# Side-chain swaps in a helical minibinder against ZapA

The target was the cell division protein ZapA from Hyphomicrobiales: MAQLAVTIAGRVYRLACDEGEEARLGDLAQLVDAKIEGMRQRFGEIGDQRLSIMAAITLADEWAEANNRARELEAELSRLKSGPAGGVPGRDEWADRIAVSLGEAALRIERVAQDLNAAGRE

The starting design was a minibinder of 94 residues: SPILAGLYRDVREAFARRQAASEGLPSVRRLLATIDRQFDRVGELLEEIDRAQREGRPVDPAAVDEIPQILDVDLPATLARWTVVAAEERAAAA

Predicted structure:
Amino acid sequence: MAQLAVTIAGRVYRLACDEGEEARLGDLAQLVDAKIEGMRQRFGEIGDQRLSIMAAITLADEWAEANNRARELEAELSRLKSGPAGGVPGRDEWADRIAVSLGEAALRIERVAQDLNAAGRE
Amino acid sequence: SPILAGLYRDVREAFARRQAASEGLPSVRRLLATIDRQFDRVGELLEEIDRAQREGRPVDPAAVDEIPQILDVDLPATLARWTVVAAEERAAAA
């Protein structure tokens, strides 16, 4: 059990972490601080709490986008491995094809959900 | 295959979350039921393939071909209709 002192938006916080995680926690704190500063540059001095919430929402959006991109890359990789140039003799190429199709189905469902939510937002 | 079964389960759960959030006319409900049947058929085909492999029998080529037909052709077409019907429903309610 360890602690690290980090500075975020000009304030010092003492955060608990597992031993050996201090450098990682420091890097995360620096990322959060930079995001808050970015929000301050865009929106001005609207209060540290509001800037922090906006930074958190921005990070959540970036995380969701990165997850979506990771899934797309996995599906594209699977297609390349299943194509005429990528197949491995003795592998079940149909299994890779089905996995790609399942991944693409998931992406399509997410896109429909986004379209329906956007239409219902108003 | 445990990998395919896991992926199938993940996709099915993703659809179930979206289905539970949907409101709709009978036409929307029929489209969602069609998607459920499409997933049910995929699940049946995956189980048939898994059974053949466990029993050391050749995997049925028709089953192997039918799964991508459902997922790459039938399902996208049904999803596209869902989006259109939902938009028409909202326009009519306004």

The site lay along ZapA's C-terminal helix, where W94, I98, L102, A105, I109, V112 and L116 formed a nonpolar stripe bordered by R97, S101, E104, R108 and E110. Binder helices 1 and 3 ran along this stripe, while helix 2 reached the target at W94 and I109. No experiment stands behind the structures or binding outcomes described here; all are predictions.

Each variant was made from the best design so far and compared with it, and swaps were carried forward only where stated.

## L79R

L79R made predicted binding far weaker. On binder helix 3, L79 had rested against the target's R108, I109 and V112, and with arginine there the complex could not be modelled reliably. A positive charge was probably a poor fit between nonpolar side chains and another arginine.

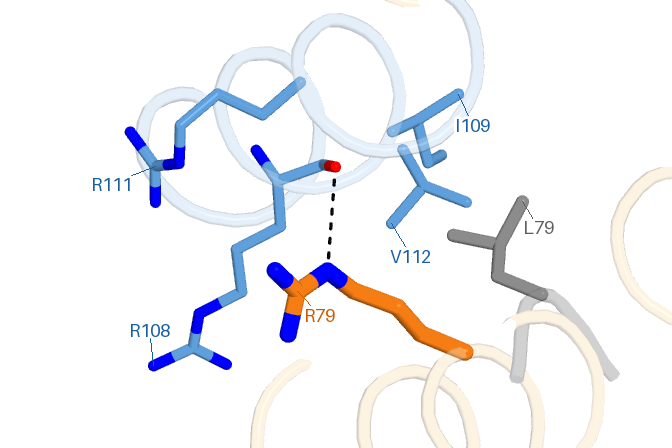
L79R, with the old side chain in gray, the new one in orange, and target residues R108, I109, R111 and V112 in blue. These views use one predicted model apiece and draw its polar contacts as dashes; the description keeps to bonds found in a majority of the models.

## L71E

The L71E variant ranked far lower. L71, about two turns earlier on binder helix 3, had lain against target S101 and L102. No dependable binding geometry emerged for the glutamate, but burying a carboxylate beside L102 would be expected to cost hydration without supplying a charged partner.

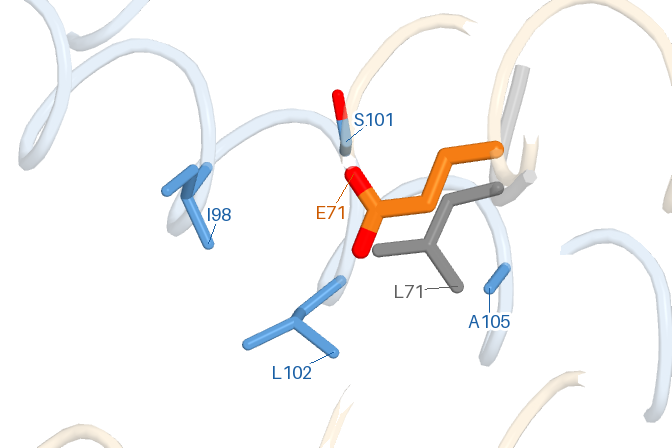
L71E overlaid on the earlier complex, with target I98, S101, L102 and A105.

## T83M

T83M left predicted binding about the same. The threonine on binder helix 3 had only grazed target V112 and L116, whereas methionine settled against V112 and D115. Elsewhere, binder Q53 lost target W94 and binder L79 lost target I109, which may have offset the added packing.

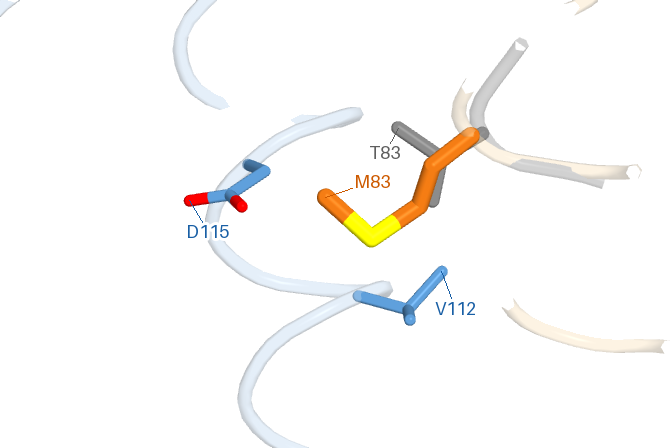
T83M beside target V112 and D115, with the old binder superposed on the new complex.

## L79A

L79A was predicted to bind worse, and its placement on ZapA was uncertain. Alanine lacks the reach that had let leucine meet target R108, I109 and V112. Together with the larger penalty for arginine, this suggested that the position needed nonpolar bulk and suffered more from charge than from truncation.

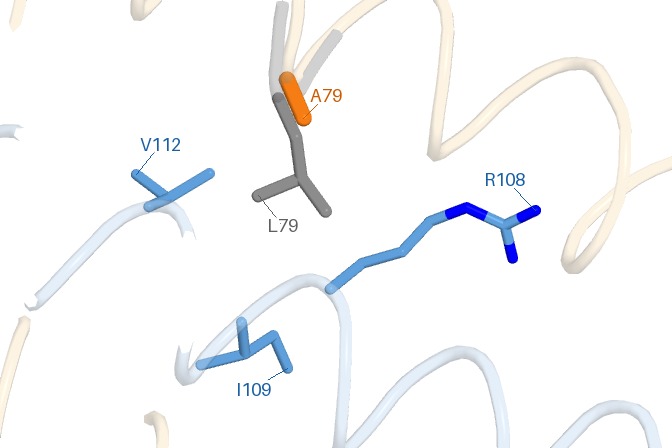
L79A overlaid on the earlier complex, with target R108, I109 and V112.

## L71M

With L71M, the design ranked lower. There was no trustworthy model to show whether methionine kept the contacts with target S101 and L102. It cost less than glutamate had, so I would infer that nonpolar character helped here, and that leucine's branched, less flexible shape mattered too.

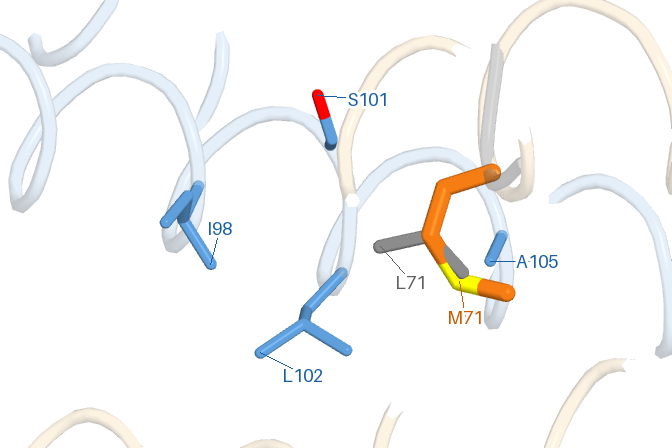
L71M placed on the earlier complex near target I98, S101, L102 and A105.

## L46E

L46E was predicted to diminish binding sharply. L46, on binder helix 2, had made only glancing contact with target I98, too little to explain the drop, and the variant had no reliable bound arrangement. The leucine may have supported the binder's own core, where a charge would be disruptive.

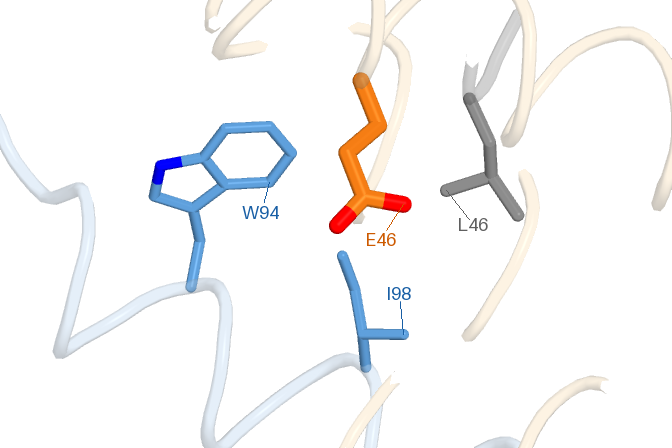
L46E with target W94 and I98.

## D72H

Predicted binding was weaker with D72H. On binder helix 3, D72 had hydrogen-bonded to target S101 while sitting near the like-charged E104. Histidine should have eased that repulsion, so the aspartate's hydrogen bond may have been worth more, although the new complex was too uncertain to check.

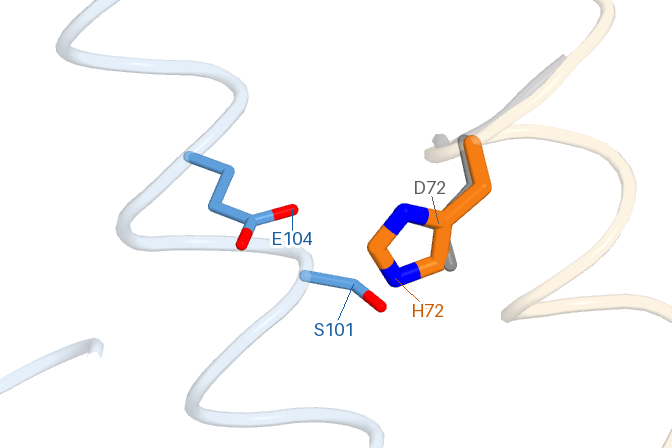
D72H overlaid on the earlier complex beside target S101 and E104.

## R18L

R18L was predicted to boost binding and became the best design so far. On binder helix 1, R18 had formed a salt bridge with target E110 and touched A113; leucine instead nestled against I109, V112 and A113. Binder R17 took over the bridge, while A14 and L25 gained target I109 and L116, respectively.

At the other end, binder L4 lost target A95, and binder P68 drew back from target R97 and I98. The likely benefit was fuller coverage of the nonpolar stripe with E110 still paired.

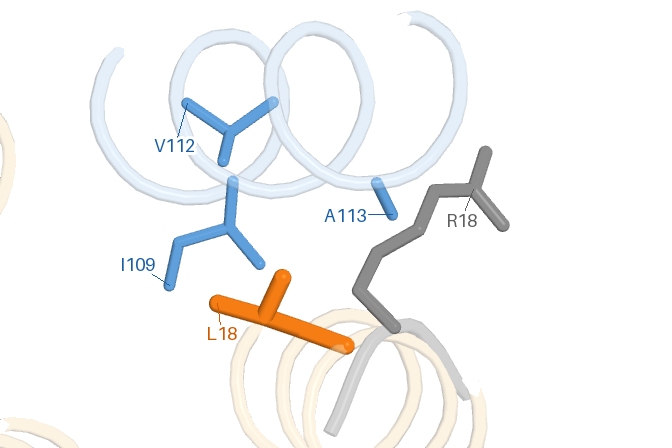
R18L with target I109, V112 and A113, the old binder superposed on the new complex.

## P68D

Adding P68D to the R18L design made predicted binding weaker. The proline on binder helix 3 had only skimmed target R97, I98 and S101, and aspartate formed a salt bridge with R97. Binder V11 also moved from target L102 to A105. These contacts did not clearly explain the decline, though exposed salt bridges often contribute little.

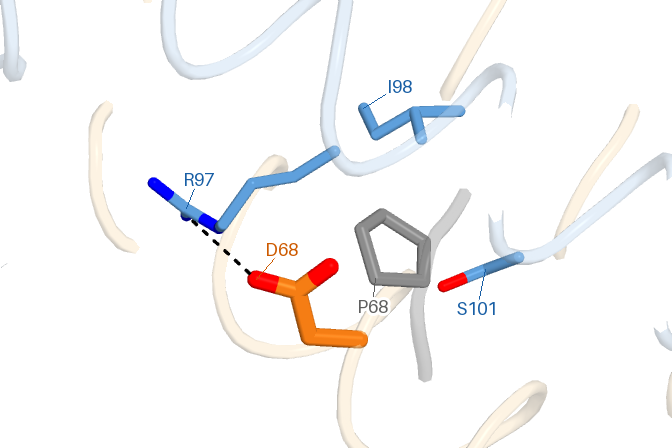
P68D near target R97, I98 and S101.

## A21Q

A21Q ranked about level with the best design so far. This position on binder helix 1 traded packing against target L116 for a hydrogen bond to N117. Binder P68 regained target R97, and binder V11 shifted from target L102 to A105. The exchanges apparently balanced out.

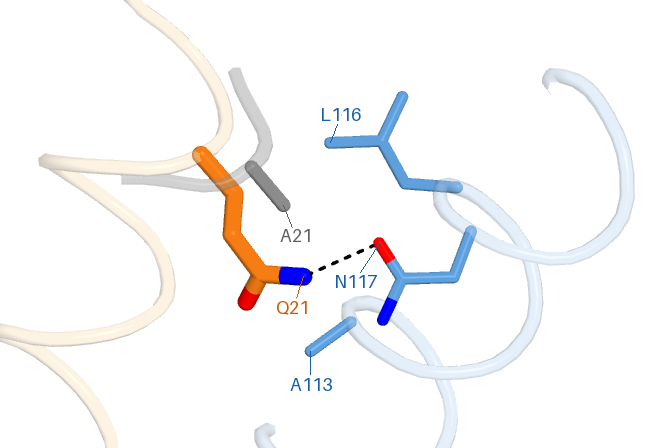
A21Q with target A113, L116 and N117.

## W82L

The W82L variant ranked higher, and the swap was carried forward with R18L. Tryptophan on binder helix 3 had pressed against target V112 and L116, which leucine only brushed. Binder A21 gained target A113, while binder P61 lost target V88. Reduced direct contact did not explain the gain; perhaps the smaller side chain let the helices settle together more comfortably.

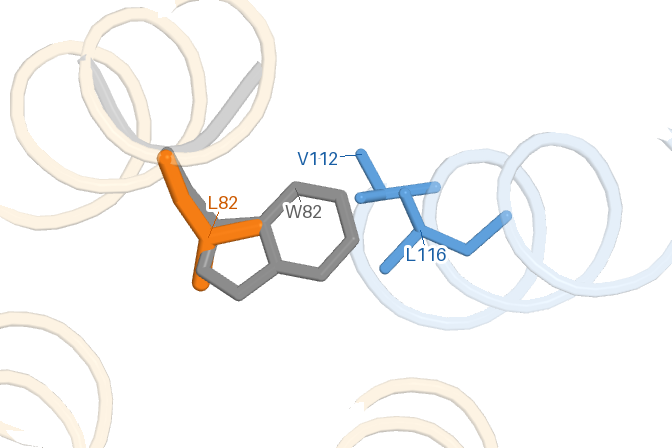
W82L beside target V112 and L116, with the old binder superposed on the new complex.

## R17M/R90M

R17M/R90M was predicted to bind worse than the R18L/W82L design. On binder helix 1, M17 gave up the salt bridge to target E110 and found no lasting partner. Near the end of helix 3, R90 had hydrogen-bonded to the backbone of target L116 and touched A119, whereas M90 simply leaned on L116.

Binder A14, A21 and L25 also lost their contacts, though F15 reached target I109 and V64 gained a backbone hydrogen bond to target W94. Losing the polar links plausibly hurt, but this variant could not separate the swaps.

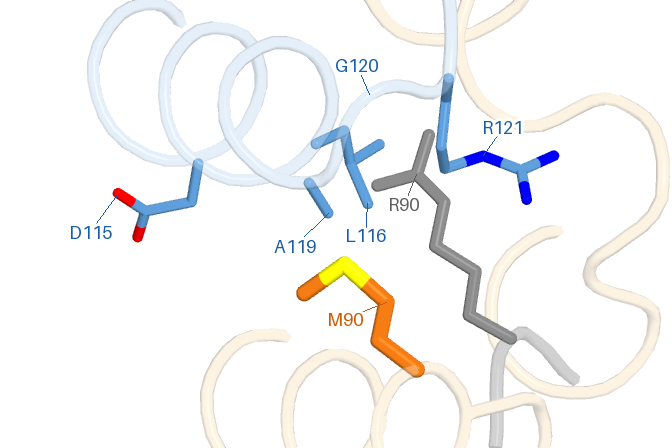
The R90M swap with target D115, L116, A119, G120 and R121.

## P61Y/V64Q

P61Y/V64Q made little difference to predicted binding. At the start of binder helix 3, tyrosine reached target K81, where proline had had no consistent contact. V64 had touched target P84 and W94; glutamine kept W94 and added a backbone hydrogen bond to it. Binder Q53 also gained target R91. These additions may have been too peripheral to matter.

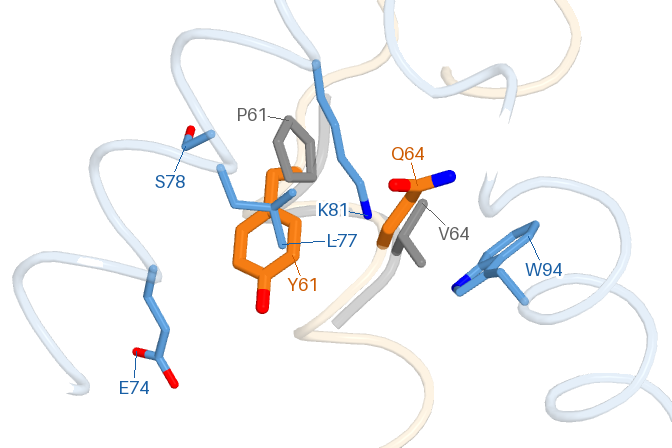
P61Y/V64Q with target E74, L77, S78, K81 and W94, the old binder superposed on the new complex.

## A14P/Q53E

A14P/Q53E ranked far lower. On binder helix 1, position 14 moved from target I109 to E110. On helix 2, Q53 had touched target W94 and hydrogen-bonded to the backbone of S82, whereas glutamate formed a salt bridge with R91.

The whole binder shifted: its V11 moved from target L102 to A105, its A21 and L25 lost contact, and its L4 and F15 picked up target W94 and I109. A mid-helix proline is the natural suspect because it interrupts backbone hydrogen bonding, but neither swap was tried alone.

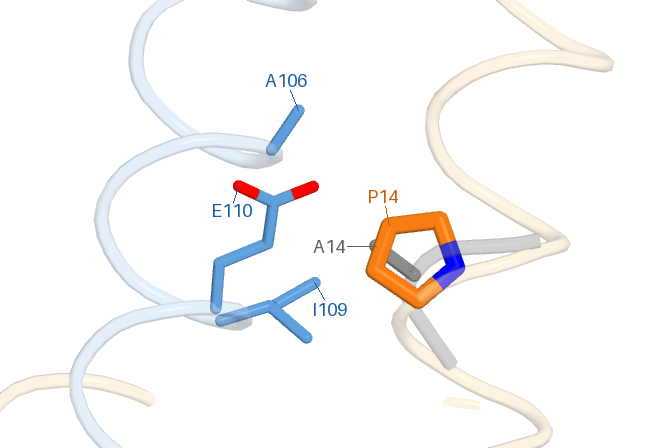
The A14P swap near target A106, I109 and E110.

## L18V/L75W

Predicted binding was much weaker with L18V/L75W. Binder L18 had covered target I109, V112 and A113, and L75 on helix 3 had faced target A105. Valine is shorter and less suited to a helix, while tryptophan may have crowded a close approach. Without a credible model of the complex, either or both could have been responsible.

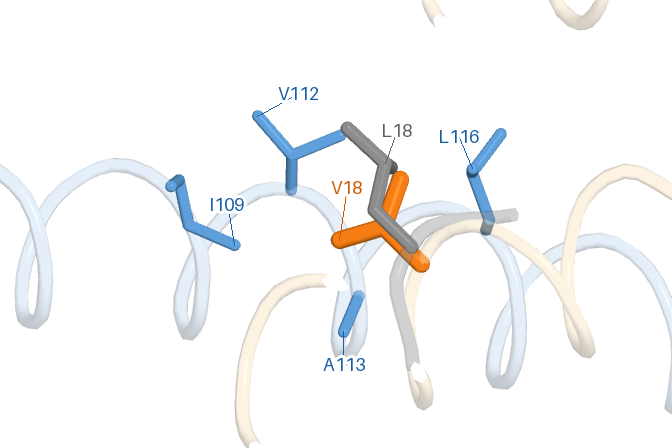
The L18V swap with target I109, V112, A113 and L116.

## L18M

L18M was predicted to bind about as well as the best design so far. Methionine kept leucine's contacts with target I109, V112 and A113, suggesting that this patch accepted either nonpolar side chain. Binder V11 moved from target L102 to A105, binder A21 moved from target A113 to L116, and binder L25 let go of L116.

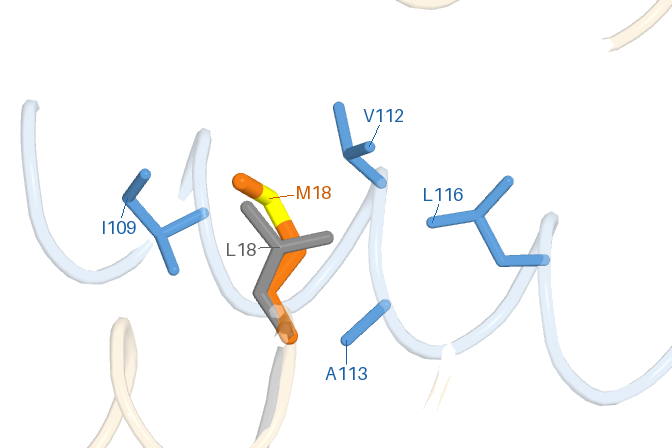
L18M beside target I109, V112, A113 and L116.

## V11Y/R90M

The ranking hardly moved with V11Y/R90M. On binder helix 1, tyrosine kept valine's contact with target L102 and exchanged A106 for I109. M90 lacked arginine's backbone hydrogen bond but lay along target D115, L116 and A119.

The binder repositioned, bringing its Y8 onto target L102 and its L32 and I35 onto target I109. Its F39, I67 and L71 lost target I109, I98 and S101, respectively, so packing seemed merely redistributed.

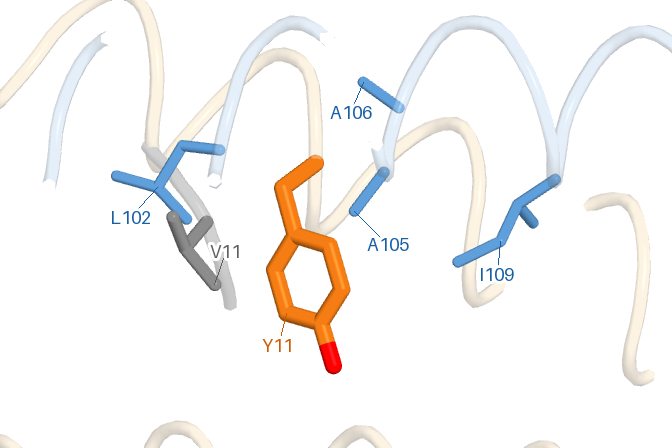
The V11Y swap with target L102, A105, A106 and I109, the old binder superposed on the new complex.

## R90I

R90I left predicted binding essentially unchanged. Isoleucine dropped the hydrogen bond to the target's L116 backbone and rested against D115, L116 and A119. As the binder shifted, its A14 and L25 lost contact, V11 moved from target L102 to A105, L71 gained target I98, and V64 gained a backbone hydrogen bond to target W94. Arginine thus looked dispensable at position 90, pointing indirectly to R17M as the costly half of R17M/R90M.

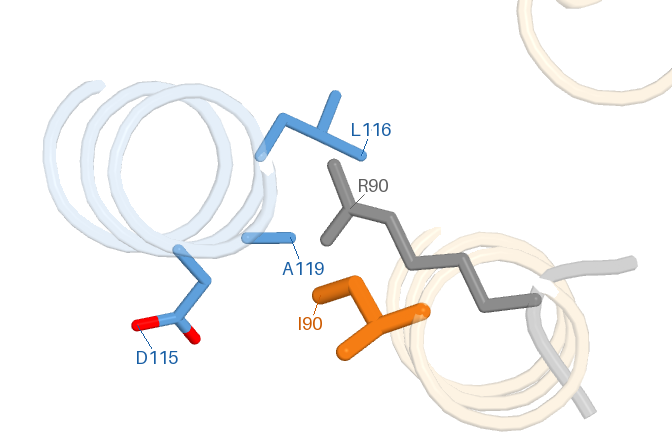
R90I near target D115, L116 and A119.

## F39L/P76V

F39L/P76V made predicted binding stronger, and both swaps were kept. On binder helix 2, F39 had sat against target I109, which leucine scarcely reached. On helix 3, valine retained proline's contact with target R108, and nearby L71 gained target A105. The contacts explained little. Replacing proline may have steadied helix 3, or leucine may have eased packing within the bundle, but neither swap could be credited alone.

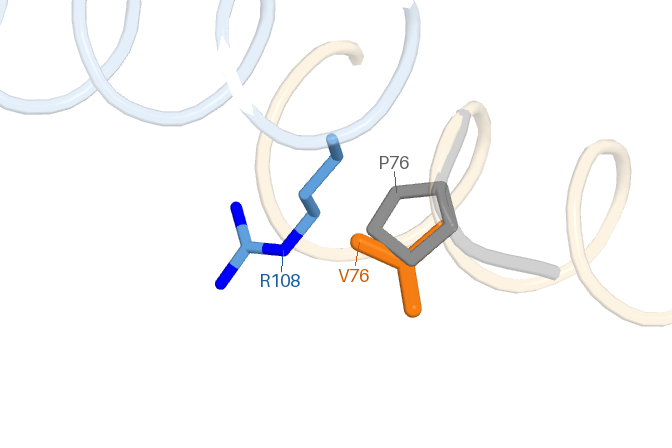
The P76V swap beside target R108.

## R18L/F39L/P76V/W82L

The best design overall combined these four swaps and ranked far higher than the start, with a confidently modelled interface.

Its sequence was: SPILAGLYRDVREAFARLQAASEGLPSVRRLLATIDRQLDRVGELLEEIDRAQREGRPVDPAAVDEIPQILDVDLVATLARLTVVAAEERAAAA

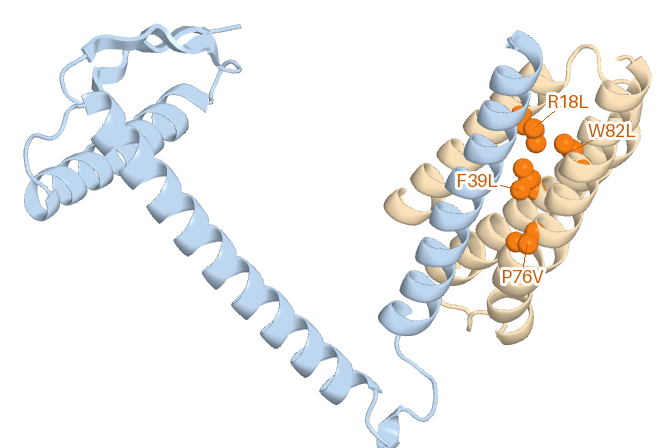
The whole final complex, with the target in pale blue, the binder in pale orange, and the R18L/F39L/P76V/W82L side chains as orange spheres.

## What ZapA wants from a binder

The predictions favored aliphatic side chains running along ZapA's nonpolar stripe. Binder L71 covered target S101, L102 and A105, and binder L79 covered R108, I109 and V112; at both positions leucine outranked every alternative tried. Binder position 18 suited leucine or methionine against target I109, V112 and A113. Binder L4, L7, V11, A14, I67 and L75 extended this surface, while I49, Q53 and V64 gathered around target W94.

Along the polar border, the predictions favored keeping binder D72 for target S101 and, less certainly, binder R17 for target E110. Binder positions 21, 83 and 90 tolerated the single swaps tried. More contact was not always preferred: leucine outranked tryptophan at binder position 82, and L39 with V76 outranked phenylalanine with proline.

The predictions argued against charge at binder positions 46, 71 and 79, truncation of L79, and aspartate at position 68 despite its salt bridge. On the weaker evidence of paired swaps, they also discouraged proline at binder position 14, a shortened side chain at 18, and a bulky aromatic at 75, facing the target's small A105.